# Reading a minibinder interface, swap by swap

The target is a group-specific protein from Bacillaceae.

Target sequence: MDKRILHVWQPVTCLEKANVIFAKLTYGNSNETNGLRLELTDGAGNAVEIVYDQWSVTMVDYIWTFRHVNEIKRCDLNRLIDRADFSVLNDSTAQHFYKMENSDFLEWYDQLPWLGSGDVPHVEHHIYMYNDGVFEVIADYEPKFIVKKAGS

Starting minibinder sequence: SREAALAQARAVAQRELDEVAGPELTVRVDRERVSVDENNILTLTVDATFSDGSRLTVIIRIDLDTGRVTGILIEN

A model of the two together, with the target as the first chain:
């Protein structure tokens, strides 16, 4: 039985429901770099940059891990989306941002040779969905979101 | 406490404003708004103008039950 649960996450509301693309990714993993930064854009000219810029001395990184996978290879997520509770949204559908409970990605990370996530109360699996892809991050803090609305 | 969370939110907002300003710009806070919703989430909204005339809104959300920053939103 698939124990994974997708929770709708609505950190921003400016992106169109469709035609969102993954425009840019930068990542540096030393304290002198700018962390992990990804940018989503839509067909109306809105852009959102998602920024993980808090260095952790303990983890020696800004994030735990990340991956990008083409959408067609992540059809396993369709069932979880169908079961998600969208009633928590105010006036738009936040179909681009999710957090996963019972994360298989975190379970994989916990199998690596380290002490594990058992004592970290705030580790989260962040999921960003867009046209043709899914980007995922394991982090122990929420990223910042930098919004540029069309016409601004 | 709410007072401690507000101080934290202000510190986070100031950090974000300083990052945008860098060494060349100065920043003026035009407006600060604070609210707490039914889910015990504190929201601080800061509107600012930089010395080059550009404007920025910074929105910080803190969960008062856990003390965690749960949102950092920057609008140009």
């Amino acid at each position: 039985m698939d124990k994974r649960i997708l929770h709708v996450w609505q950190p921003v509301t400016c992106l169109e429901k469709a035609n969102v693309i993954f425009a840019k990714l930068t990542y540096g993993n030393s304290n002198e770099t700018n962390g992990l930064r990804l940018e989503l854009t839509d067909g109306a000219g809105n852009a959102v940059e998602i920024v993980y810029d808090q260095w952790s001395v303990t983890m020696v990184d800004y994030i735990w891990t990340f991956r990008h996978v083409n959408e067609i290879k992540r059809c396993d997520l369709n069932r979880l989306i169908d079961r998600a509770d969208f009633s928590v949204l105010n006036d738009s559908t936040a179909q681009h941002f999710y957090k996963m409970e019972n994360s298989d990605f975190l379970e994989w990370y916990d199998q690596l040779p380290w002490l594990g996530s058992g004592d970290v109360p705030h580790v989260e699996h962040h999921i960003y969905m867009y046209n043709d892809g899914v980007f995922e991050v394991i982090a122990d803090y929420e990223p910042k979101f930098i919004v540029k609305k069309a016409g601004s | 406490s709410r007072e401690a969370a507000l101080a934290q939110a202000r510190a986070v907002a100031q950090r974000e404003l300083d990052e945008v300003a860098g060494p060349e710009l100065t920043v003026r806070v035009d407006r600060e708004r604070v609210s707490v919703d039914e889910n015990n989430i504190l929201t601080l909204t800061v509107d600012a103008t930089f010395s080059d005339g550009s404007r920025l809104t910074v929105i910080i959300r803190i969960d008062l039950d856990t003390g965690r920053v749960t949102g950092i939103l920057i609008e140009n």

All structures and binding outcomes here are computed predictions, and none is an experimental measurement.

## E16→D + L73→F

Q: Binder E16, in helix 1, forms a salt bridge with target K144 and lies near the like-charged target D53. Binder L73, in strand 4, rests against target F145 and V147. What follows from a shorter acid and an aromatic ring?

A: The mutant comes out far behind the starting design in the prediction, with no reliable placement on the target. Lost reach at 16 or crowding at 73 could be responsible. The starting design remains the current lead.

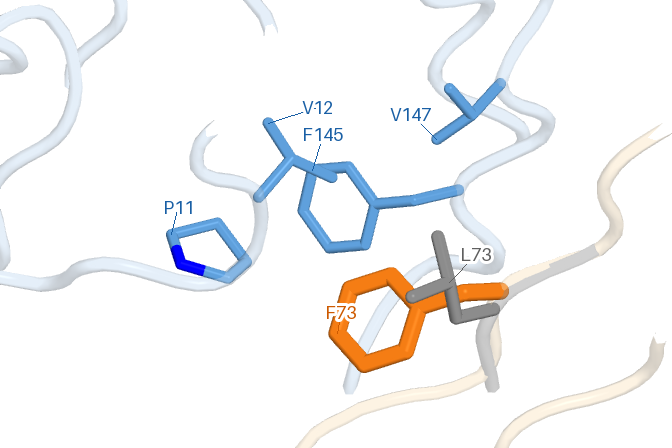
L73→F beside target P11, V12, F145 and V147, with the old side chain gray, the new one orange and target residues blue. Throughout, dashed lines are the polar contacts of just the one model drawn; only those that persist from model to model count as bonds in the text.

## L73→I

Q: What if binder L73, against target F145 and V147, becomes its isomer isoleucine?

A: Predicted affinity falls sharply, and the swap is dropped. The model finds no convincing complex. Since size and hydrophobicity hardly change, this position seems sensitive to where the side chain branches.

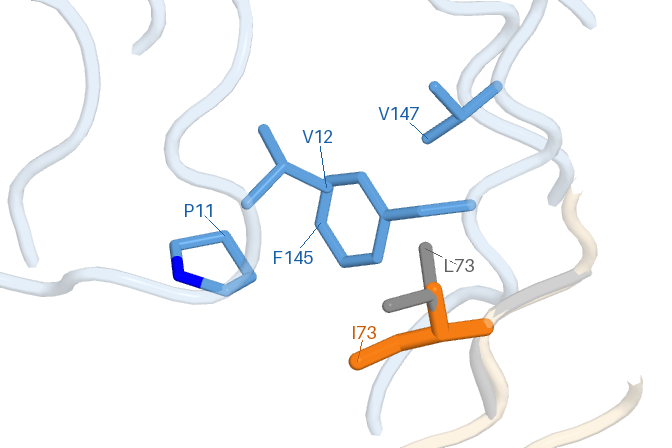
L73→I laid onto the earlier pose, near target P11, V12, F145 and V147.

## L73→Y + E75→K

Q: Along binder strand 4, L73 contacts target F145 and V147, while E75 only grazes target V147 and K149. How do tyrosine and a charge reversal fare?

A: This mutant is much less likely to bind, by the model, and is set aside without a dependable pose. A third setback involving 73 suggests that leucine fits best there, though a lysine near target K149 could add repulsion.

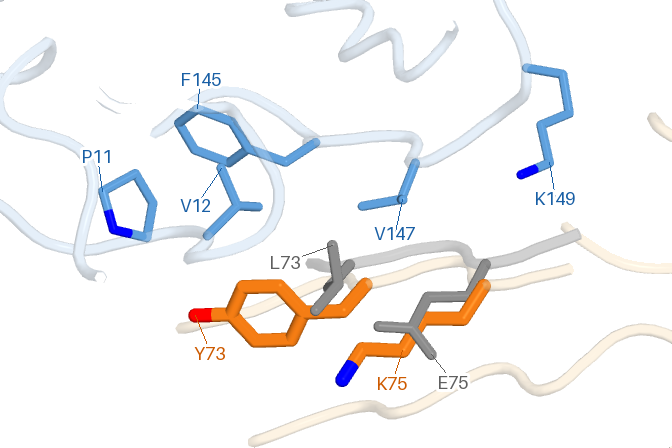
L73→Y + E75→K with target F145, V147 and K149 among the residues drawn.

## I72→V + N76→D

Q: Binder I72, in strand 4, leans on target K144 and shares a backbone hydrogen bond with target F145. The binder's terminal N76 bonds likewise to target V147. What do a smaller branch and a terminal aspartate change?

A: Predicted affinity stays about level, so the current lead stands. V72 keeps both contacts and binder I74 gains one with target K144, but D76 loses its backbone bond and only brushes target V147, K148 and S152. Valine appears tolerated, although a gain and a loss may be cancelling.

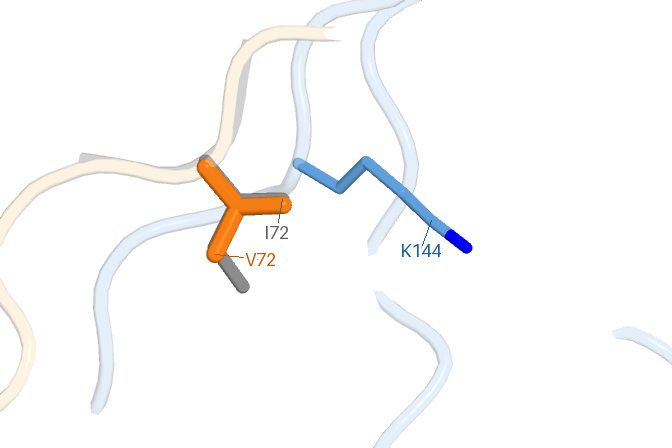
I72→V next to target K144.

## I72→E

Q: Binder I72 lies against target K144 and pairs with the backbone of target F145. What happens with glutamate there?

A: The mutant lands far behind in the prediction and is discarded. No trustworthy pose emerges, despite the nearby positive charge. The position probably needs a nonpolar, strand-favoring side chain against the lysine's hydrocarbon stem.

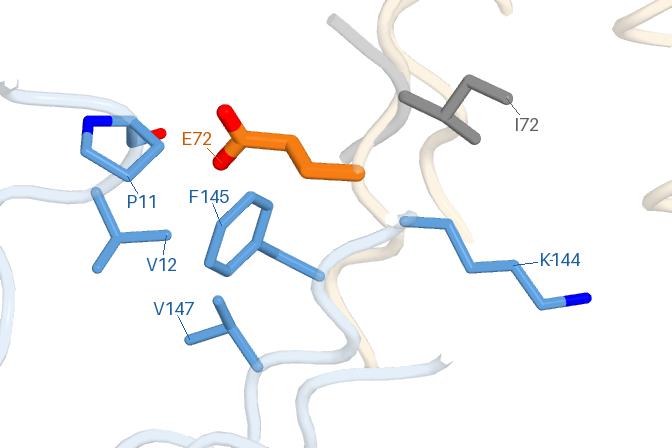
I72→E overlaid on the earlier pose, with target K144, F145 and V147.

## R68→K

Q: Binder R68, in strand 4, touches and hydrogen-bonds to target H122, and also bonds to the backbone of target D140. How does lysine compare?

A: By the model, binding becomes far less likely, so R68 stays. The mutant cannot be placed with confidence. Positive charge alone seems insufficient, perhaps because arginine's flat guanidinium group can donate hydrogen bonds while lying against a ring.

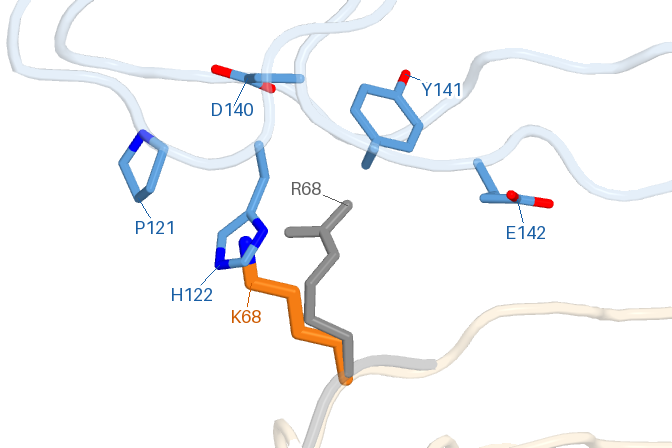
R68→K laid onto the earlier pose, near target H122, D140 and E142.

## E16→Q + R61→S + I72→Y

Q: Binder E16 and I72 both contact target K144, while binder R61, in strand 3, has no steady partner on the target. What comes of an amide, a serine and a tyrosine together?

A: Predicted affinity drops steeply, and none of the swaps is kept. The bound arrangement is uncertain. Tyrosine may be too bulky at 72, or losing R61 may disturb the binder itself, but the effects cannot be separated.

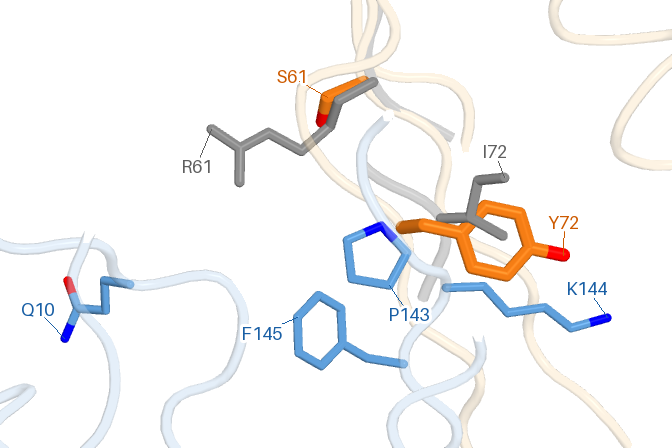
R61→S + I72→Y overlaid on the earlier pose, with target Q10, P143, K144 and F145.

## N76→L

Q: Binder N76, just beyond strand 4, makes a backbone hydrogen bond with target V147. What does leucine do here?

A: It leaves the mutant far behind in the prediction, without a credible complex, and is dropped. The contacts do not explain this, since leucine could make the same backbone bond. The tolerated mutant containing D76 hints that this end prefers polar residues.

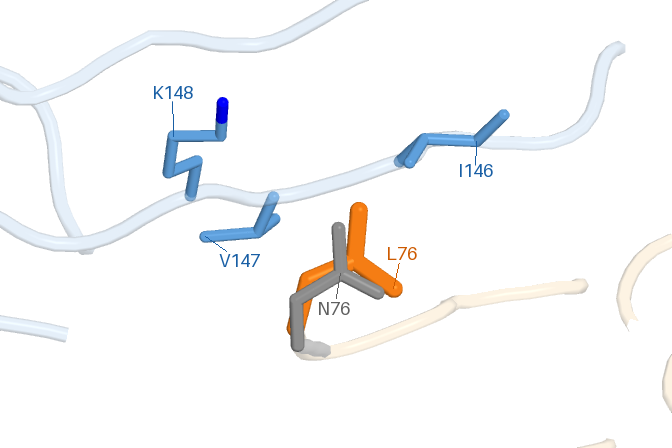
N76→L laid onto the earlier pose, beside target I146, V147 and K148.

## E19→D + R68→E

Q: Binder E19, in helix 1, forms a salt bridge with target K144 near target D53, and binder R68 engages target H122 and D140. What results from shortening the first and reversing the charge of the second?

A: The model makes this mutant much less likely to bind, and the current lead is unchanged. No pose is well supported. E68 would bring an acid toward target D140 and E142, a plausible penalty, though D19 may also reach its partner poorly.

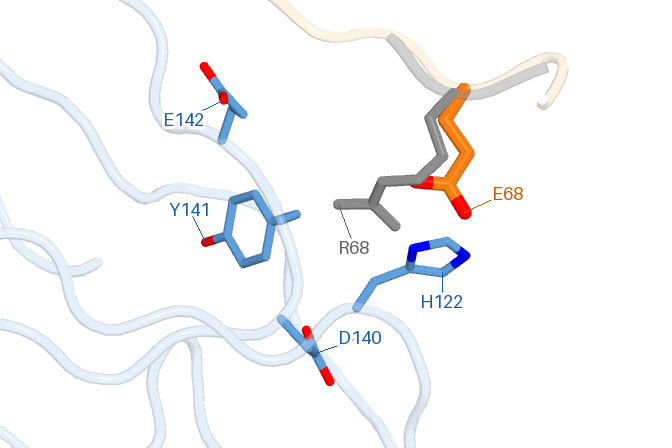
R68→E overlaid on the earlier pose, with target H122, D140, Y141 and E142.

## E16→Q + I72→V + N76→Q

Q: Binder E16 sits by target K144 and D53, I72 meets target K144 and F145, and N76 bonds to target V147. How do two glutamines and a valine fare?

A: The mutant comes out ahead in the prediction and becomes the current lead, carrying all three swaps. Q16 hydrogen-bonds to target K144, V72 and Q76 preserve the backbone pairing, and binder I74 gains contact with K144. Removing a negative charge near target D53 may help, but no mutant isolates that change.

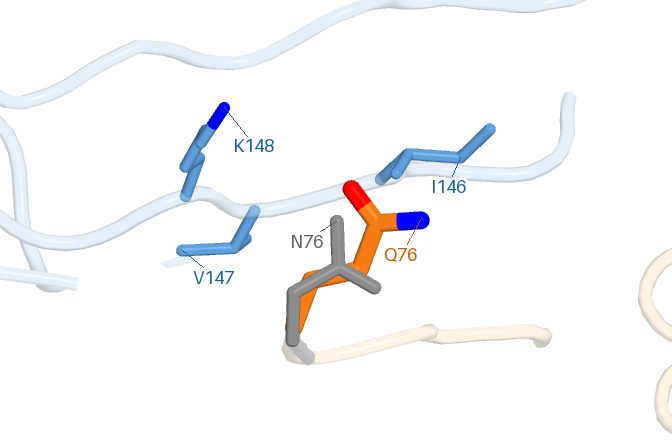
N76→Q alongside target I146, V147 and K148.

## Q16→W + T70→F

Q: Binder Q16 hydrogen-bonds to target K144, and binder T70, in strand 4, just skims target E142. What is the effect of two aromatic side chains?

A: Predicted affinity falls a long way, and both swaps are discarded. The model settles on no reliable pose. Either ring could be a poor match for these charged surroundings.

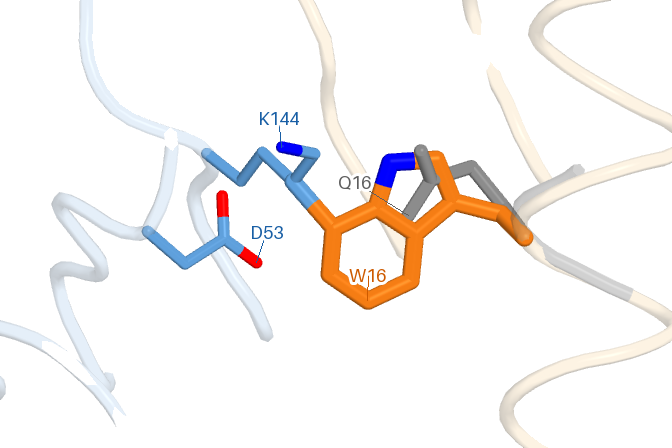
Q16→W near target D53 and K144.

## T70→R

Q: What if binder T70, with its glancing contact to target E142, becomes arginine?

A: Predicted affinity rises, and R70 joins the current lead. It forms salt bridges with target E124 and E142. Reaching these acids with a long, positive side chain apparently outweighs the cost of approaching target K99.

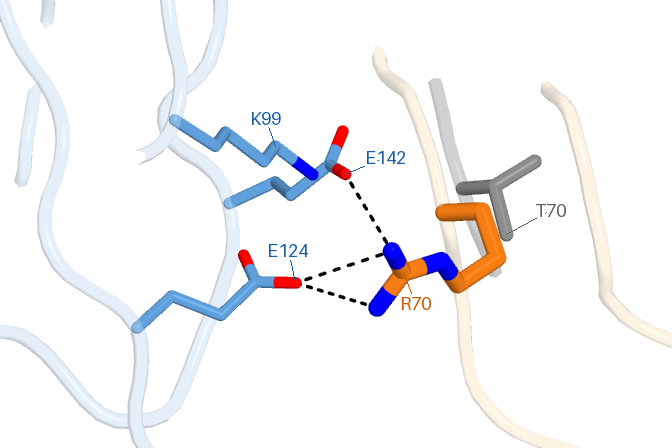
T70→R with target K99, E124 and E142.

## R70→L + V72→Y

Q: Binder R70 pairs with target E124 and E142, while V72 rests on target K144 and bonds to the backbone of target F145. How do leucine and tyrosine compare?

A: The mutant trails far behind in the prediction and is not kept. Its placement is unresolved. Leucine cannot form the salt bridges, and tyrosine at 72 again accompanies a large loss, so either could contribute.

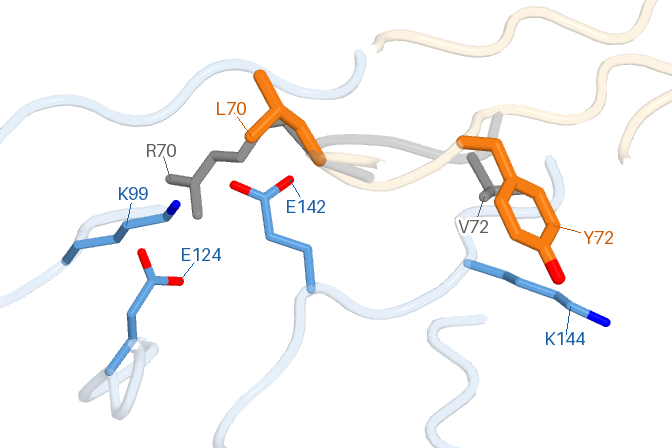
R70→L + V72→Y among target K99, E124, E142 and K144.

## L25→Q + G71→I

Q: Binder L25, in a loop, makes no lasting target contact, and G71, in strand 4, only brushes target E142. What follows from glutamine and isoleucine?

A: This mutant is more likely to bind, by the model, and both swaps enter the current lead. The pose shifts: I71 takes over the contact with target K144 and the backbone bond to target F145, so the strand pairing slides by one residue. Binder V72 now meets target V12, and L73 meets target K144.

Binder R68 trades its earlier contacts with target H122 and D140 for a salt bridge to target E124, while R70 moves against target P11. Q25 still has no steady contact, making the strand-favoring I71 the likelier cause, though it is not tested alone.

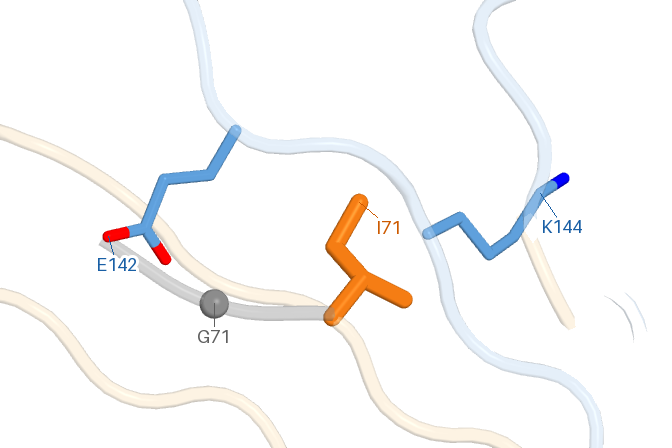
G71→I beside target E142 and K144.

## E75→Y

Q: Binder E75 now lies against target I146 and K148 and shares a backbone bond with target V147. What does tyrosine change?

A: Predicted affinity falls, so E75 stays. Y75 retains these contacts, and binder I74 even gains one with target K149, so the contacts do not explain the decline. Glutamate's charge may simply suit the neighboring target lysines better.

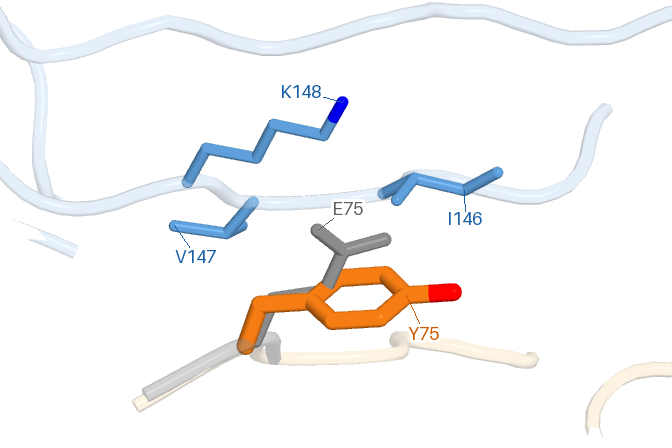
E75→Y against target I146, V147 and K148.

## R70→E + V72→T + I74→V

Q: Binder R70 touches target P11, V72 touches target V12 and F145, and I74 touches target V147. What happens with an acid, a hydroxyl and a smaller branch along this face?

A: Binding is far less likely, by the model, and all three swaps are dropped. No convincing pose remains. A more polar, less bulky face may cover this hydrophobic patch poorly, but no single swap can be blamed.

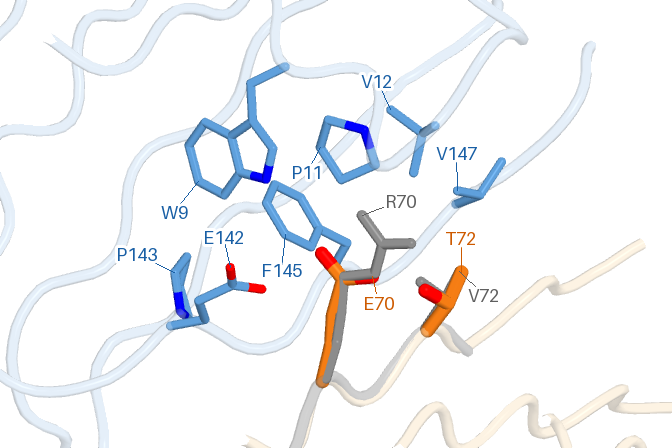
R70→E + V72→T laid onto the earlier pose, near target P11, V12, F145 and V147.

## R70→T + E75→F

Q: Binder R70 contacts target P11, and E75 contacts target I146, V147 and K148. How do threonine and phenylalanine fare?

A: The mutant comes out far behind in the prediction, leaving the current lead in place. It adopts a different pose: F75 lies against target V12, F145 and V147 and bonds to the F145 backbone, while T70 only grazes target K149 and G151. The ring may draw the strand into a less favorable pairing, although losing R70 could also matter.

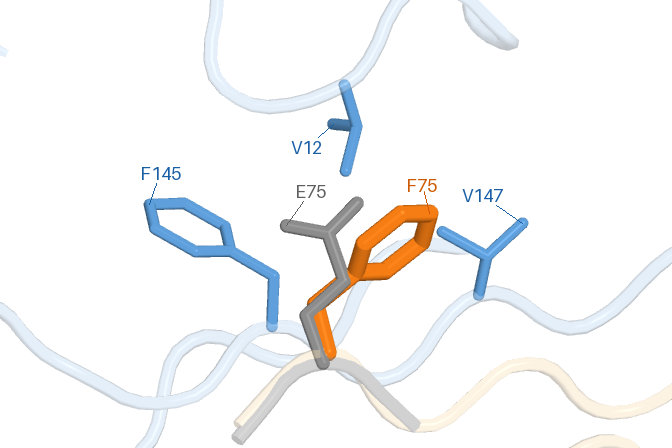
E75→F with the old binder laid onto the new pose, beside target V12, F145 and V147.

## The resulting design

The best design overall comes out far ahead of the start in the prediction, with a confidently modelled interface. It carries E16→Q + L25→Q + T70→R + G71→I + I72→V + N76→Q.

Final sequence: SREAALAQARAVAQRQLDEVAGPEQTVRVDRERVSVDENNILTLTVDATFSDGSRLTVIIRIDLDTGRVRIVLIEQ

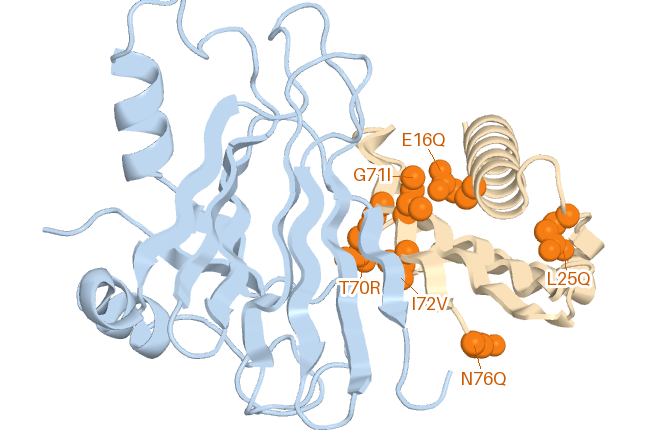
The whole final complex, with the target pale blue, the binder pale orange and side chains that differ from the start as orange spheres.

## What this target wants from a binder

The predictions favor a binder strand that pairs with the target's K144–K148 strand. Binder positions 71, 73 and 75 supply the backbone hydrogen bonds to target F145 and V147. Aliphatic side chains suit the middle: I71 and L73 cover target K144, with L73 also reaching I146, while V72 and I74 cover target V12, F145 and V147 on the other face.

Around this core, the model favors polar and charged residues. Binder R68 reaches target E124 and the backbone of target H122, Q16 and E19 engage target K144, and E75 sits by target K148. Arginine is also favored at 70, although its salt bridges belong to the earlier pose and it ends against target P11.

The predictions argue against glutamate at 72, leucine at 76, and even the conservative R68→K and L73→I, all tested before the pose shifts. Every mutant that adds an aromatic residue at 16, 70, 72, 73 or 75 also comes out behind in the prediction, although only E75→Y tests one alone.